# Fitting a minibinder to a DUF3168 protein

A tryptophan, with the largest side chain a protein can offer, sits on a helix in the binding site of this target, a DUF3168 domain-containing protein from Pseudonocardiaceae. The site also takes in a partly acidic loop and strands bearing prolines. All structures and binding effects described here were computed, and none was measured.

Target sequence: MRTVSEAAQQIETALKTVDKLRLYQLDDDDIDPPGLVLGPPQLTWDGYGPAPTTATFLVFLVVAVDERALERLWQFVGPVAAALDTVQDAVVQSADPGAYPAGSQNLPCYSLSVEVSL

Starting binder, 78 residues: DEELIKALVMVQMFLVNEGAYDAEMEALYDQLVDAIDESKEAAEEAHQNFLNEIEKKGVTIPEDMYNDLKEQMEDFLN

Predicted complex (target, then binder):
Amino acid sequence: MRTVSEAAQQIETALKTVDKLRLYQLDDDDIDPPGLVLGPPQLTWDGYGPAPTTATFLVFLVVAVDERALERLWQFVGPVAAALDTVQDAVVQSADPGAYPAGSQNLPCYSLSVEVSL
Amino acid sequence: DEELIKALVMVQMFLVNEGAYDAEMEALYDQLVDAIDESKEAAEEAHQNFLNEIEKKGVTIPEDMYNDLKEQMEDFLN
Repeated sequence: MRTVSEAAQQIETALKTVDKLRLYQLDDDDIDPPGLVLGPPQLTWDGYGPAPTTATFLVFLVVAVDERALERLWQFVGPVAAALDTVQDAVVQSADPGAYPAGSQNLPCYSLSVEVSL
Repeated sequence: DEELIKALVMVQMFLVNEGAYDAEMEALYDQLVDAIDESKEAAEEAHQNFLNEIEKKGVTIPEDMYNDLKEQMEDFLN
């Protein structure tokens, strides 16, 4: 059993191992793509106790906007998912293409959903 | 043409999310990108080919994305 804070740190540590991708937090102002943004988790109670039993994190993989953005996203998604897979009882549920608002611009992104059993 | 590429990339990402970005769409995307660097006439034709294939696949682009791409293409052509 682990706390939400411990799970977040383990996710953060794993993401920091991904080569060429700098890790940011959701409230960071100056994202220099390509990079990763770690958002706060959605918490779920599957049991009857007061502590949450599941944390689902969103990890945003963002790249610079240009004609090859999708190619770069596809090159990075695998390594990011592999790093997340090293976290105990963590499962990458999905990776969805989209846009990440970064100040005055939208960056092409994949949003990875990572479910962690606490 | 930077704004045009941005609008085009956003449509590309949408098509991927819809499961509609196959080899045919990729080829038309690449042709449009190349045509934008070649001439306004080539870009206009490639743009129409790109939109026609989306329609053929039965995919509806969100109105704001469609309008943004349309506006950026019009600006590029004028």

The binder's first helix lay across target Val65, Leu70, Pro97 and Pro108, while its second helix met target Glu67. Each step mutated the best design so far, called the reference. Below, residues numbered under 50 belong to the binder, and the rest to the target.

## Step 1: Q12H and Y29W

Q12H with Y29W ranked far lower than the start. Gln12 had rested on target Leu70, and Tyr29 had hydrogen-bonded to the backbone of Glu67. The variant had no reliable placement on the target, so neither ring could be blamed individually.

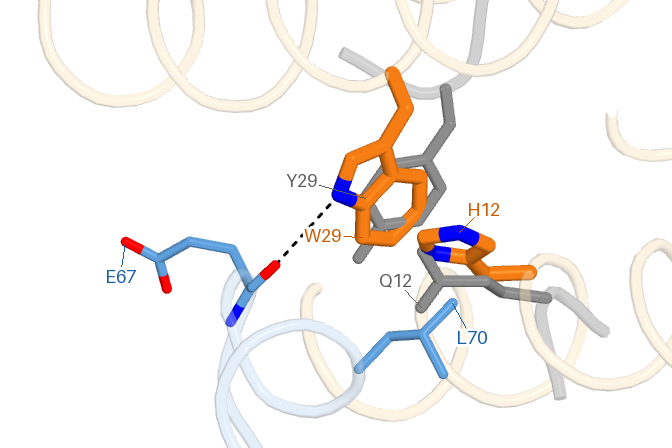
Q12H and Y29W near Glu67 and Leu70, with old side chains gray, new ones orange and target residues blue. These views use one predicted model apiece and draw its polar contacts as dashes; the text goes by what most predictions agree on, which may be fewer bonds.

## Step 2: M13W and Y21Q

Predicted binding was greatly reduced by M13W and Y21Q. Met13 had reached target Leu70, Leu73, Pro97 and Pro108, and Tyr21, in a loop, had covered Leu70. No dependable complex emerged. A rigid indole may fit poorly where a flexible methionine lay, and glutamine offers less nonpolar surface than tyrosine.

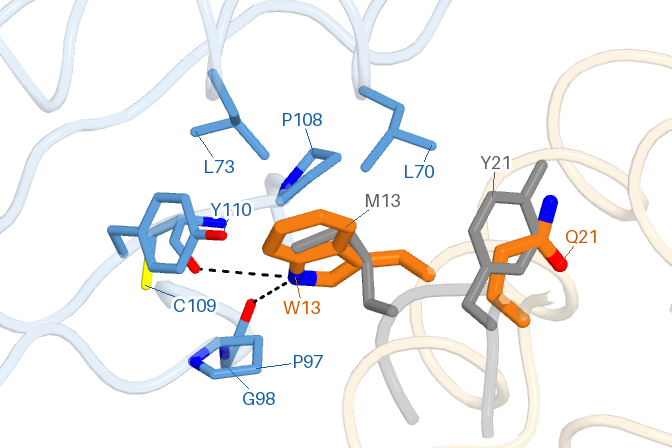
M13W and Y21Q with target Leu70, Leu73, Pro97 and Pro108.

## Step 3: I5L and K6H

With I5L and K6H, both in the first helix, the modelled interface improved. Leu5 kept isoleucine's contacts with target Asp66 and Glu67. Lys6 had touched only Val65, whereas His6 also reached Gln105 and hydrogen-bonded to the Asn106 backbone. That link from loop to strand plausibly contributed, although leucine also suits a helix better than isoleucine. This design became the reference.

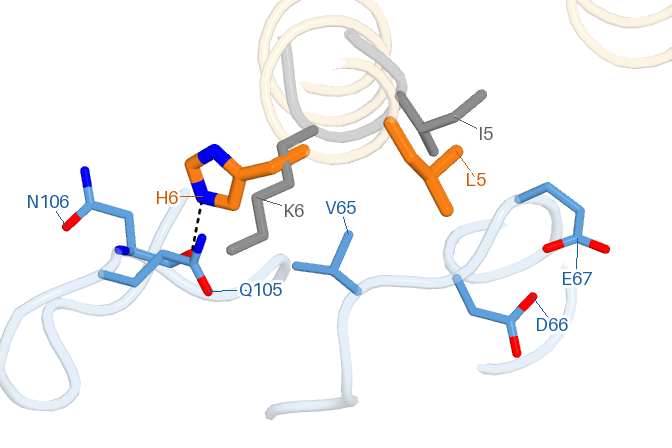
I5L and K6H beside target Val65, Asp66, Glu67, Gln105 and Asn106.

## Step 4: L5R, H6Y and M13S

Together, L5R, H6Y and M13S were expected to hurt badly. The binding position became uncertain. Serine is probably too short to fill Met13's place among the target's leucines and prolines, but the residues facing Asp66 and Asn106 had changed as well.

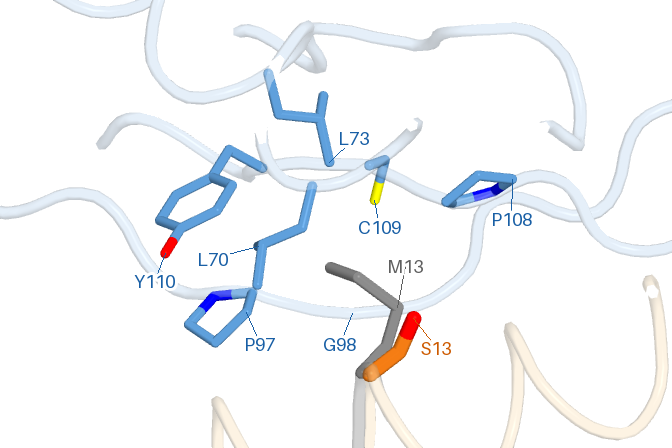
M13S, laid onto the earlier design's pose, among target Leu70, Leu73, Pro97 and Pro108.

## Step 5: L5H and H6N

The pair L5H and H6N ranked far lower. No trustworthy arrangement was found, even with Met13 intact. Asparagine can form hydrogen bonds but may not reproduce His6's reach to target Asn106, and histidine is more polar than the leucine that had lain against Asp66 and Glu67.

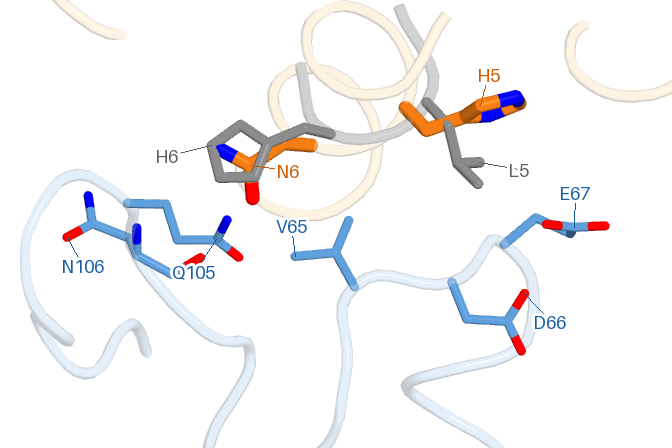
L5H and H6N by target Val65, Asp66, Glu67 and Asn106.

## Step 6: H6L, Q12N and Y29R

The modelled interface deteriorated sharply under H6L, Q12N and Y29R. Leu6 touched target Val65, Asn106 and Pro108, but its side chain could not make histidine's hydrogen bond. The shorter Asn12 only grazed Leu70. Arg29 retained the bond to the Glu67 backbone and formed a salt bridge with Glu71, yet lay close to the like-charged Arg68. Leu5 left Asp66 and Glu67, and Val9 traded Val65 for Ala69, suggesting that the first helix had shifted.

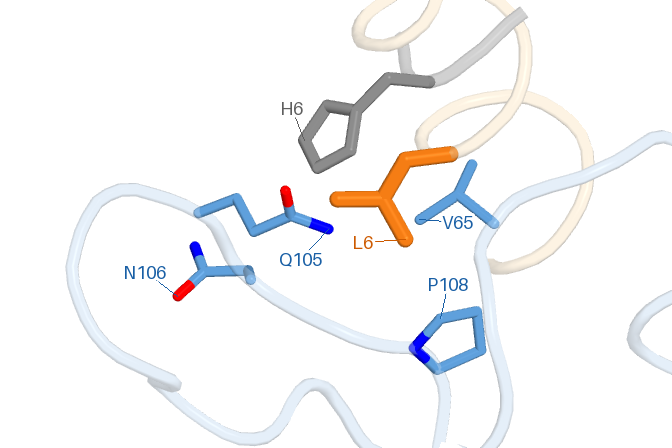
H6L with target Val65, Gln105, Asn106 and Pro108.

## Step 7: L5M and M13Q

L5M and M13Q left predicted binding much reduced. The binder could not be placed with confidence. Glutamine is about as long as methionine, but its amide would find few partners among target Leu70, Leu73 and the prolines. The effect of Met5 could not be separated out.

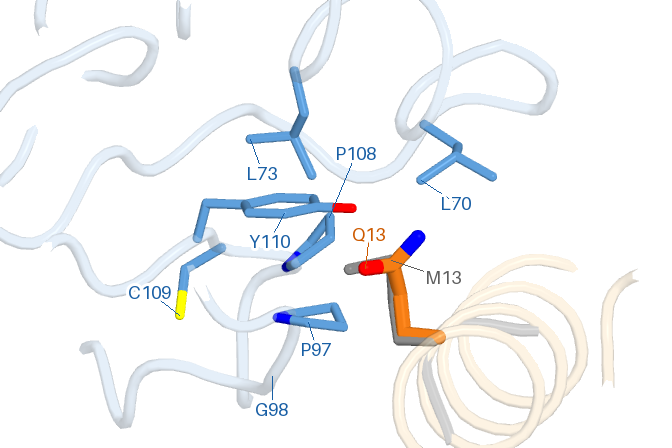
M13Q, laid onto the earlier design's pose, near target Leu73, Pro97 and Pro108.

## Step 8: Q12L and N17S

Q12L and N17S, further along the first helix, were expected to help. Leu12 replaced a polar side chain against target Leu70 with a nonpolar one. Ser17 scarcely met Pro97, on which asparagine had rested, and Tyr21 gained contact with Trp74. Better hydrophobic cover around Leu70 and Trp74 is one possible explanation.

Both mutations were carried forward. In this new reference, Leu5 also touched Val65, and Met13 reached Tyr110.

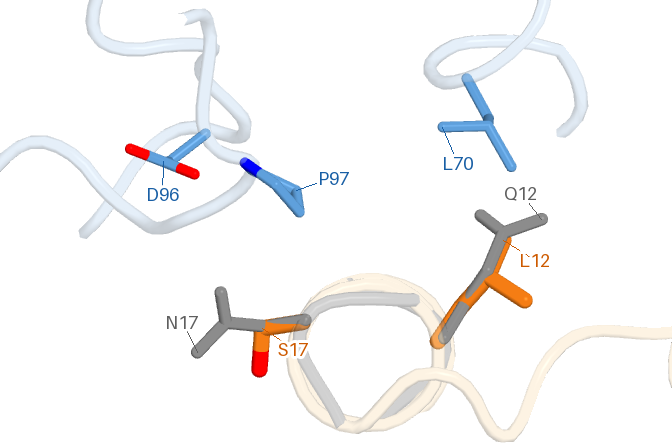
Q12L and N17S next to target Leu70, Asp96 and Pro97.

## Step 9: L5H and Y21R

After L5H and Y21R, the design ranked far lower. It had no convincing bound position. Both mutations put more polar groups at packing sites: Leu5 had lain along the target's Val65 to Glu67 loop, and Tyr21 against Leu70 and Trp74.

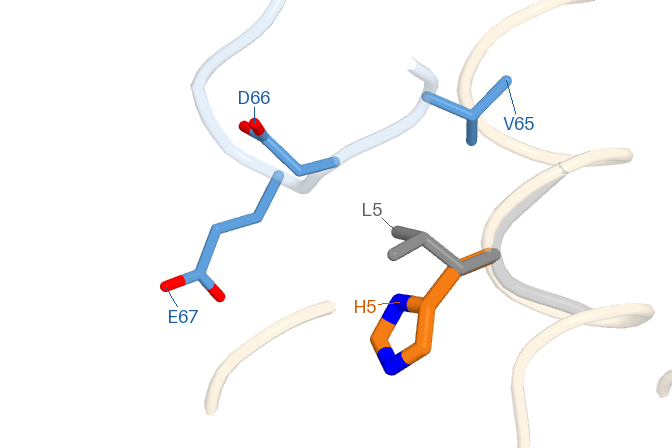
L5H, laid onto the earlier design's pose, at target Val65, Asp66 and Glu67.

## Step 10: M13Y and S17L

Combining M13Y with S17L greatly reduced predicted binding. The complex was too uncertain to yield contacts. These positions lie one helical turn apart, both facing target Pro97, so enlarging them together may have crowded that surface.

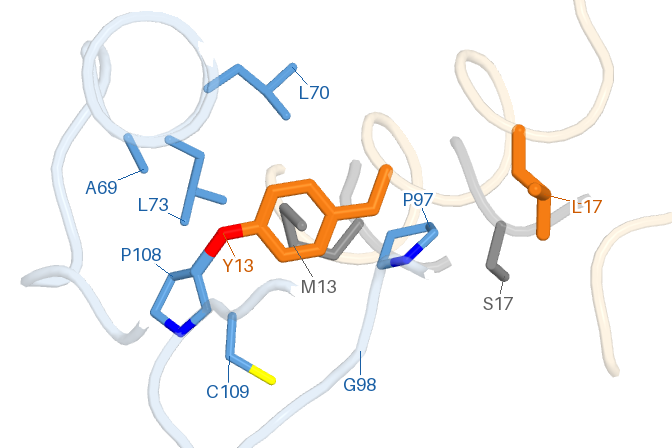
M13Y and S17L around target Leu70, Leu73, Pro97 and Pro108.

## Step 11: L5F and S17H

L5F and S17H made the modelled interface deteriorate. Despite its size, Phe5 held only target Glu67, giving up Val65 and Asp66. His17 sat against Pro97 more fully than serine had, but Leu12 lost Leu70. The larger side chains may have displaced the helix.

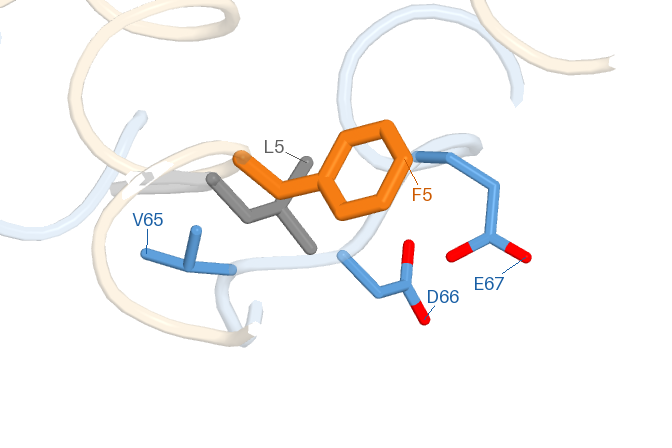
L5F against target Val65, Asp66 and Glu67.

## Step 12: M13K, Y21W and Y29N

M13K, Y21W and Y29N were expected to hurt severely. No credible binding mode remained. Lysine would bring a charge into Met13's largely nonpolar surroundings, a likely cost, although the tyrosine contacts with target Leu70, Trp74 and Glu67 were altered at the same time.

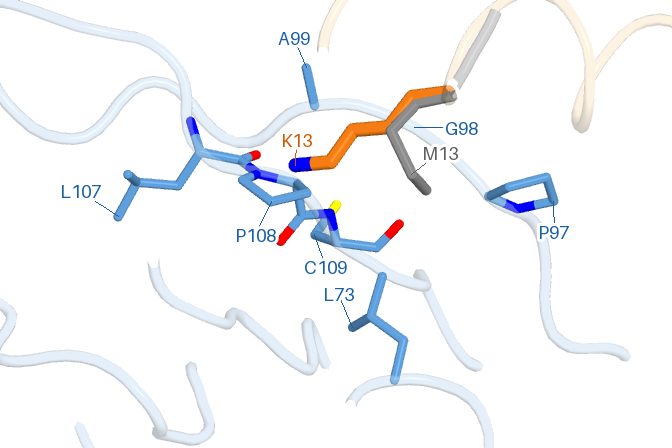
M13K, laid onto the earlier design's pose, amid target Leu73, Pro97 and Pro108.

## Step 13: Y21N and Y29F

The design carrying Y21N and Y29F ranked lower. Asn21 only brushed target Leu70 and no longer reached Trp74. Phe29, lacking tyrosine's hydroxyl, lost the hydrogen bond to the Glu67 backbone and made little contact there. Leu5 also slipped off Val65. Either mutation could account for the decline.

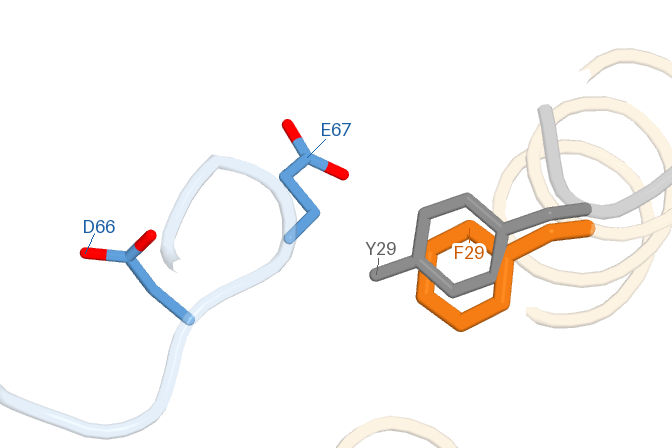
Y29F near target Asp66 and Glu67.

## Step 14: S17L and V33R

With S17L and V33R, predicted binding was reduced. Leu17 settled on target Pro97, and Arg33, in the second helix, added a salt bridge to valine's contact with Glu67. The only loss was Leu12's contact with Leu70, so the contacts did not fully explain the result. An exposed salt bridge often gains little, since both charges are already well solvated.

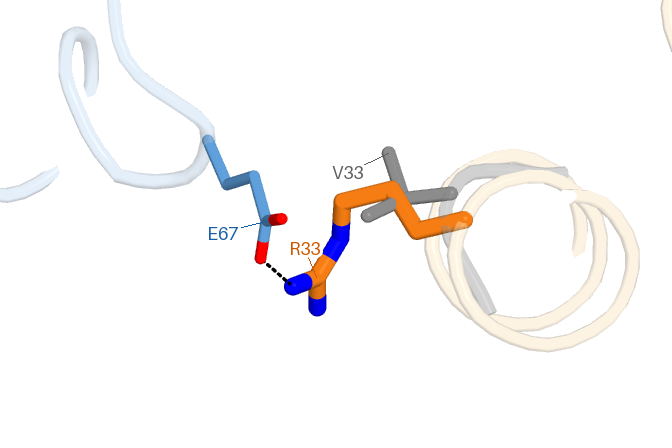
V33R facing target Glu67.

## Step 15: L5I and H6K

L5I and H6K, which restored the starting residues, ranked lower. Ile5 lost target Val65, while Lys6 lost Gln105 and the hydrogen bond to Asn106. This confirmed the modelled advantage of Leu5 and His6 as a pair, without dividing the credit.

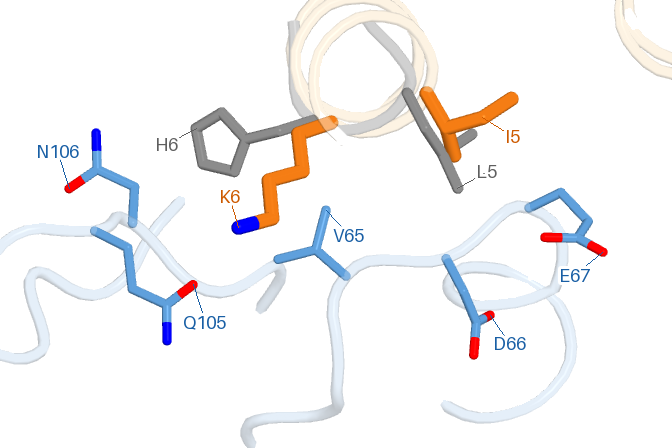
L5I and H6K alongside target Val65, Asp66, Glu67, Gln105 and Asn106.

## Step 16: Y29W, V33N and H47Y

Under Y29W, V33N and H47Y, the modelled interface improved. Trp29, whose indole NH is a donor, preserved the hydrogen bond to the target's Glu67 backbone and added packing against that residue. Asn33 touched Glu67 as valine had. Position 47, in the third helix, made no consistent target contact before or after.

All three entered the reference, with the broader ring at 29 a plausible but unisolated cause. Leu12 lost Leu70 here too, so that contact was dispensable. Since Y29W also appeared in step 1, that earlier result may have reflected Q12H or the different background.

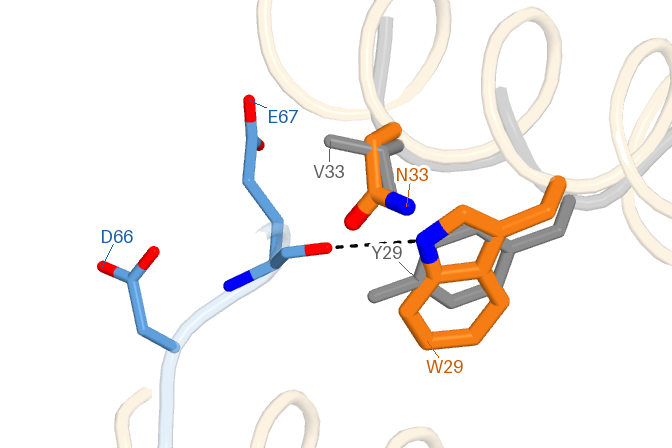
Y29W and V33N at target Asp66 and Glu67.

## Step 17: M13W and S17V

Predicted binding fell steeply with M13W and S17V. The binder again lacked a well-defined position. Tryptophan at 13 had now done this with two different partner mutations, strengthening the inference that the space between target Leu73, Pro97 and Pro108 does not suit a large ring.

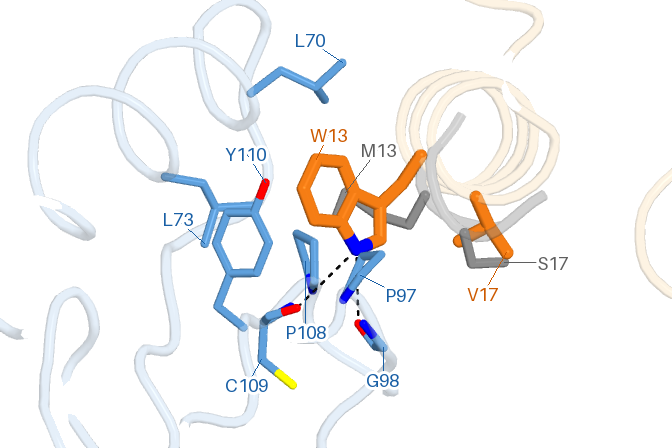
M13W and S17V with target Leu70, Leu73, Pro97 and Pro108.

## Step 18: M10F and W29F

M10F plus W29F ranked far lower. Phe10 kept methionine's contacts with target Asn106 and Pro108 and added Ala99 and Leu107, while Val16 gained Trp74. However, Leu5 lost Val65, His6 lost Gln105, and Met13 lost Tyr110. Phe29 still lay against Glu67 but had no hydrogen bond. The new packing apparently did not compensate for these losses.

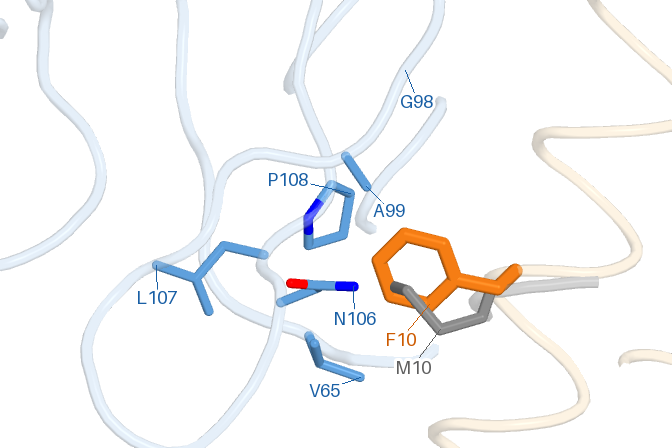
M10F beside target Ala99, Asn106, Leu107 and Pro108.

## Step 19: L5K and M13I

L5K and M13I were expected to hurt. Lys5 formed a salt bridge with target Glu67 and kept Asp66, but lost Val65. The shorter, branched Ile13 touched Pro97, Gly98 and Pro108 while missing Leu70, Leu73 and Tyr110. Its hydrophobicity may explain why the binder stayed in place, but it no longer spanned from strands to helix.

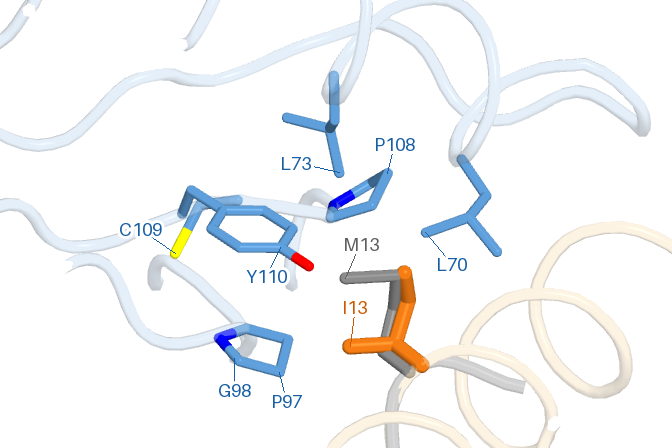
M13I among target Leu70, Leu73, Pro97, Gly98 and Pro108.

## The resulting design

The best design came from step 16 and carried I5L, K6H, Q12L, N17S, Y29W, V33N and H47Y. It ranked far higher than the start, with a confidently predicted interface.

Final sequence: DEELLHALVMVLMFLVSEGAYDAEMEALWDQLNDAIDESKEAAEEAYQNFLNEIEKKGVTIPEDMYNDLKEQMEDFLN

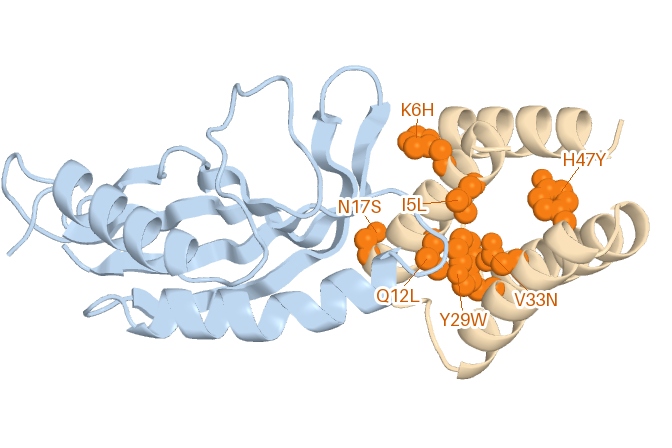
The whole final complex, with the target pale blue, the binder pale orange and side chains that differ from the start as orange spheres.

## What this target wants

The predictions favored a long, flexible, nonpolar side chain at binder position 13, where methionine joined target Leu70, Leu73, Pro97, Pro108 and Tyr110. Every replacement accompanied a decline, though none was tested alone. Val9, Met10 and Val16 extended this packing, and Tyr21 covered Leu70 and Trp74.

At the edges, they favored rings able to hydrogen-bond to the target backbone: His6 for Asn106, and Trp29 or Tyr29 for Glu67. Leucine suited position 5 along the Val65 to Glu67 loop, and Leu12 with a small Ser17 was preferred over the starting pair.

They argued against polar, charged or aromatic residues at 13, bulk at 17, and phenylalanine at 29. Binder Glu26 and Asp37 remained near the like-charged Glu71 and Glu67, and were never varied. Elsewhere, designs that added salt bridges to those target glutamates all ranked lower, so the predictions favored preserving shape fit and backbone hydrogen bonds over adding charge pairs.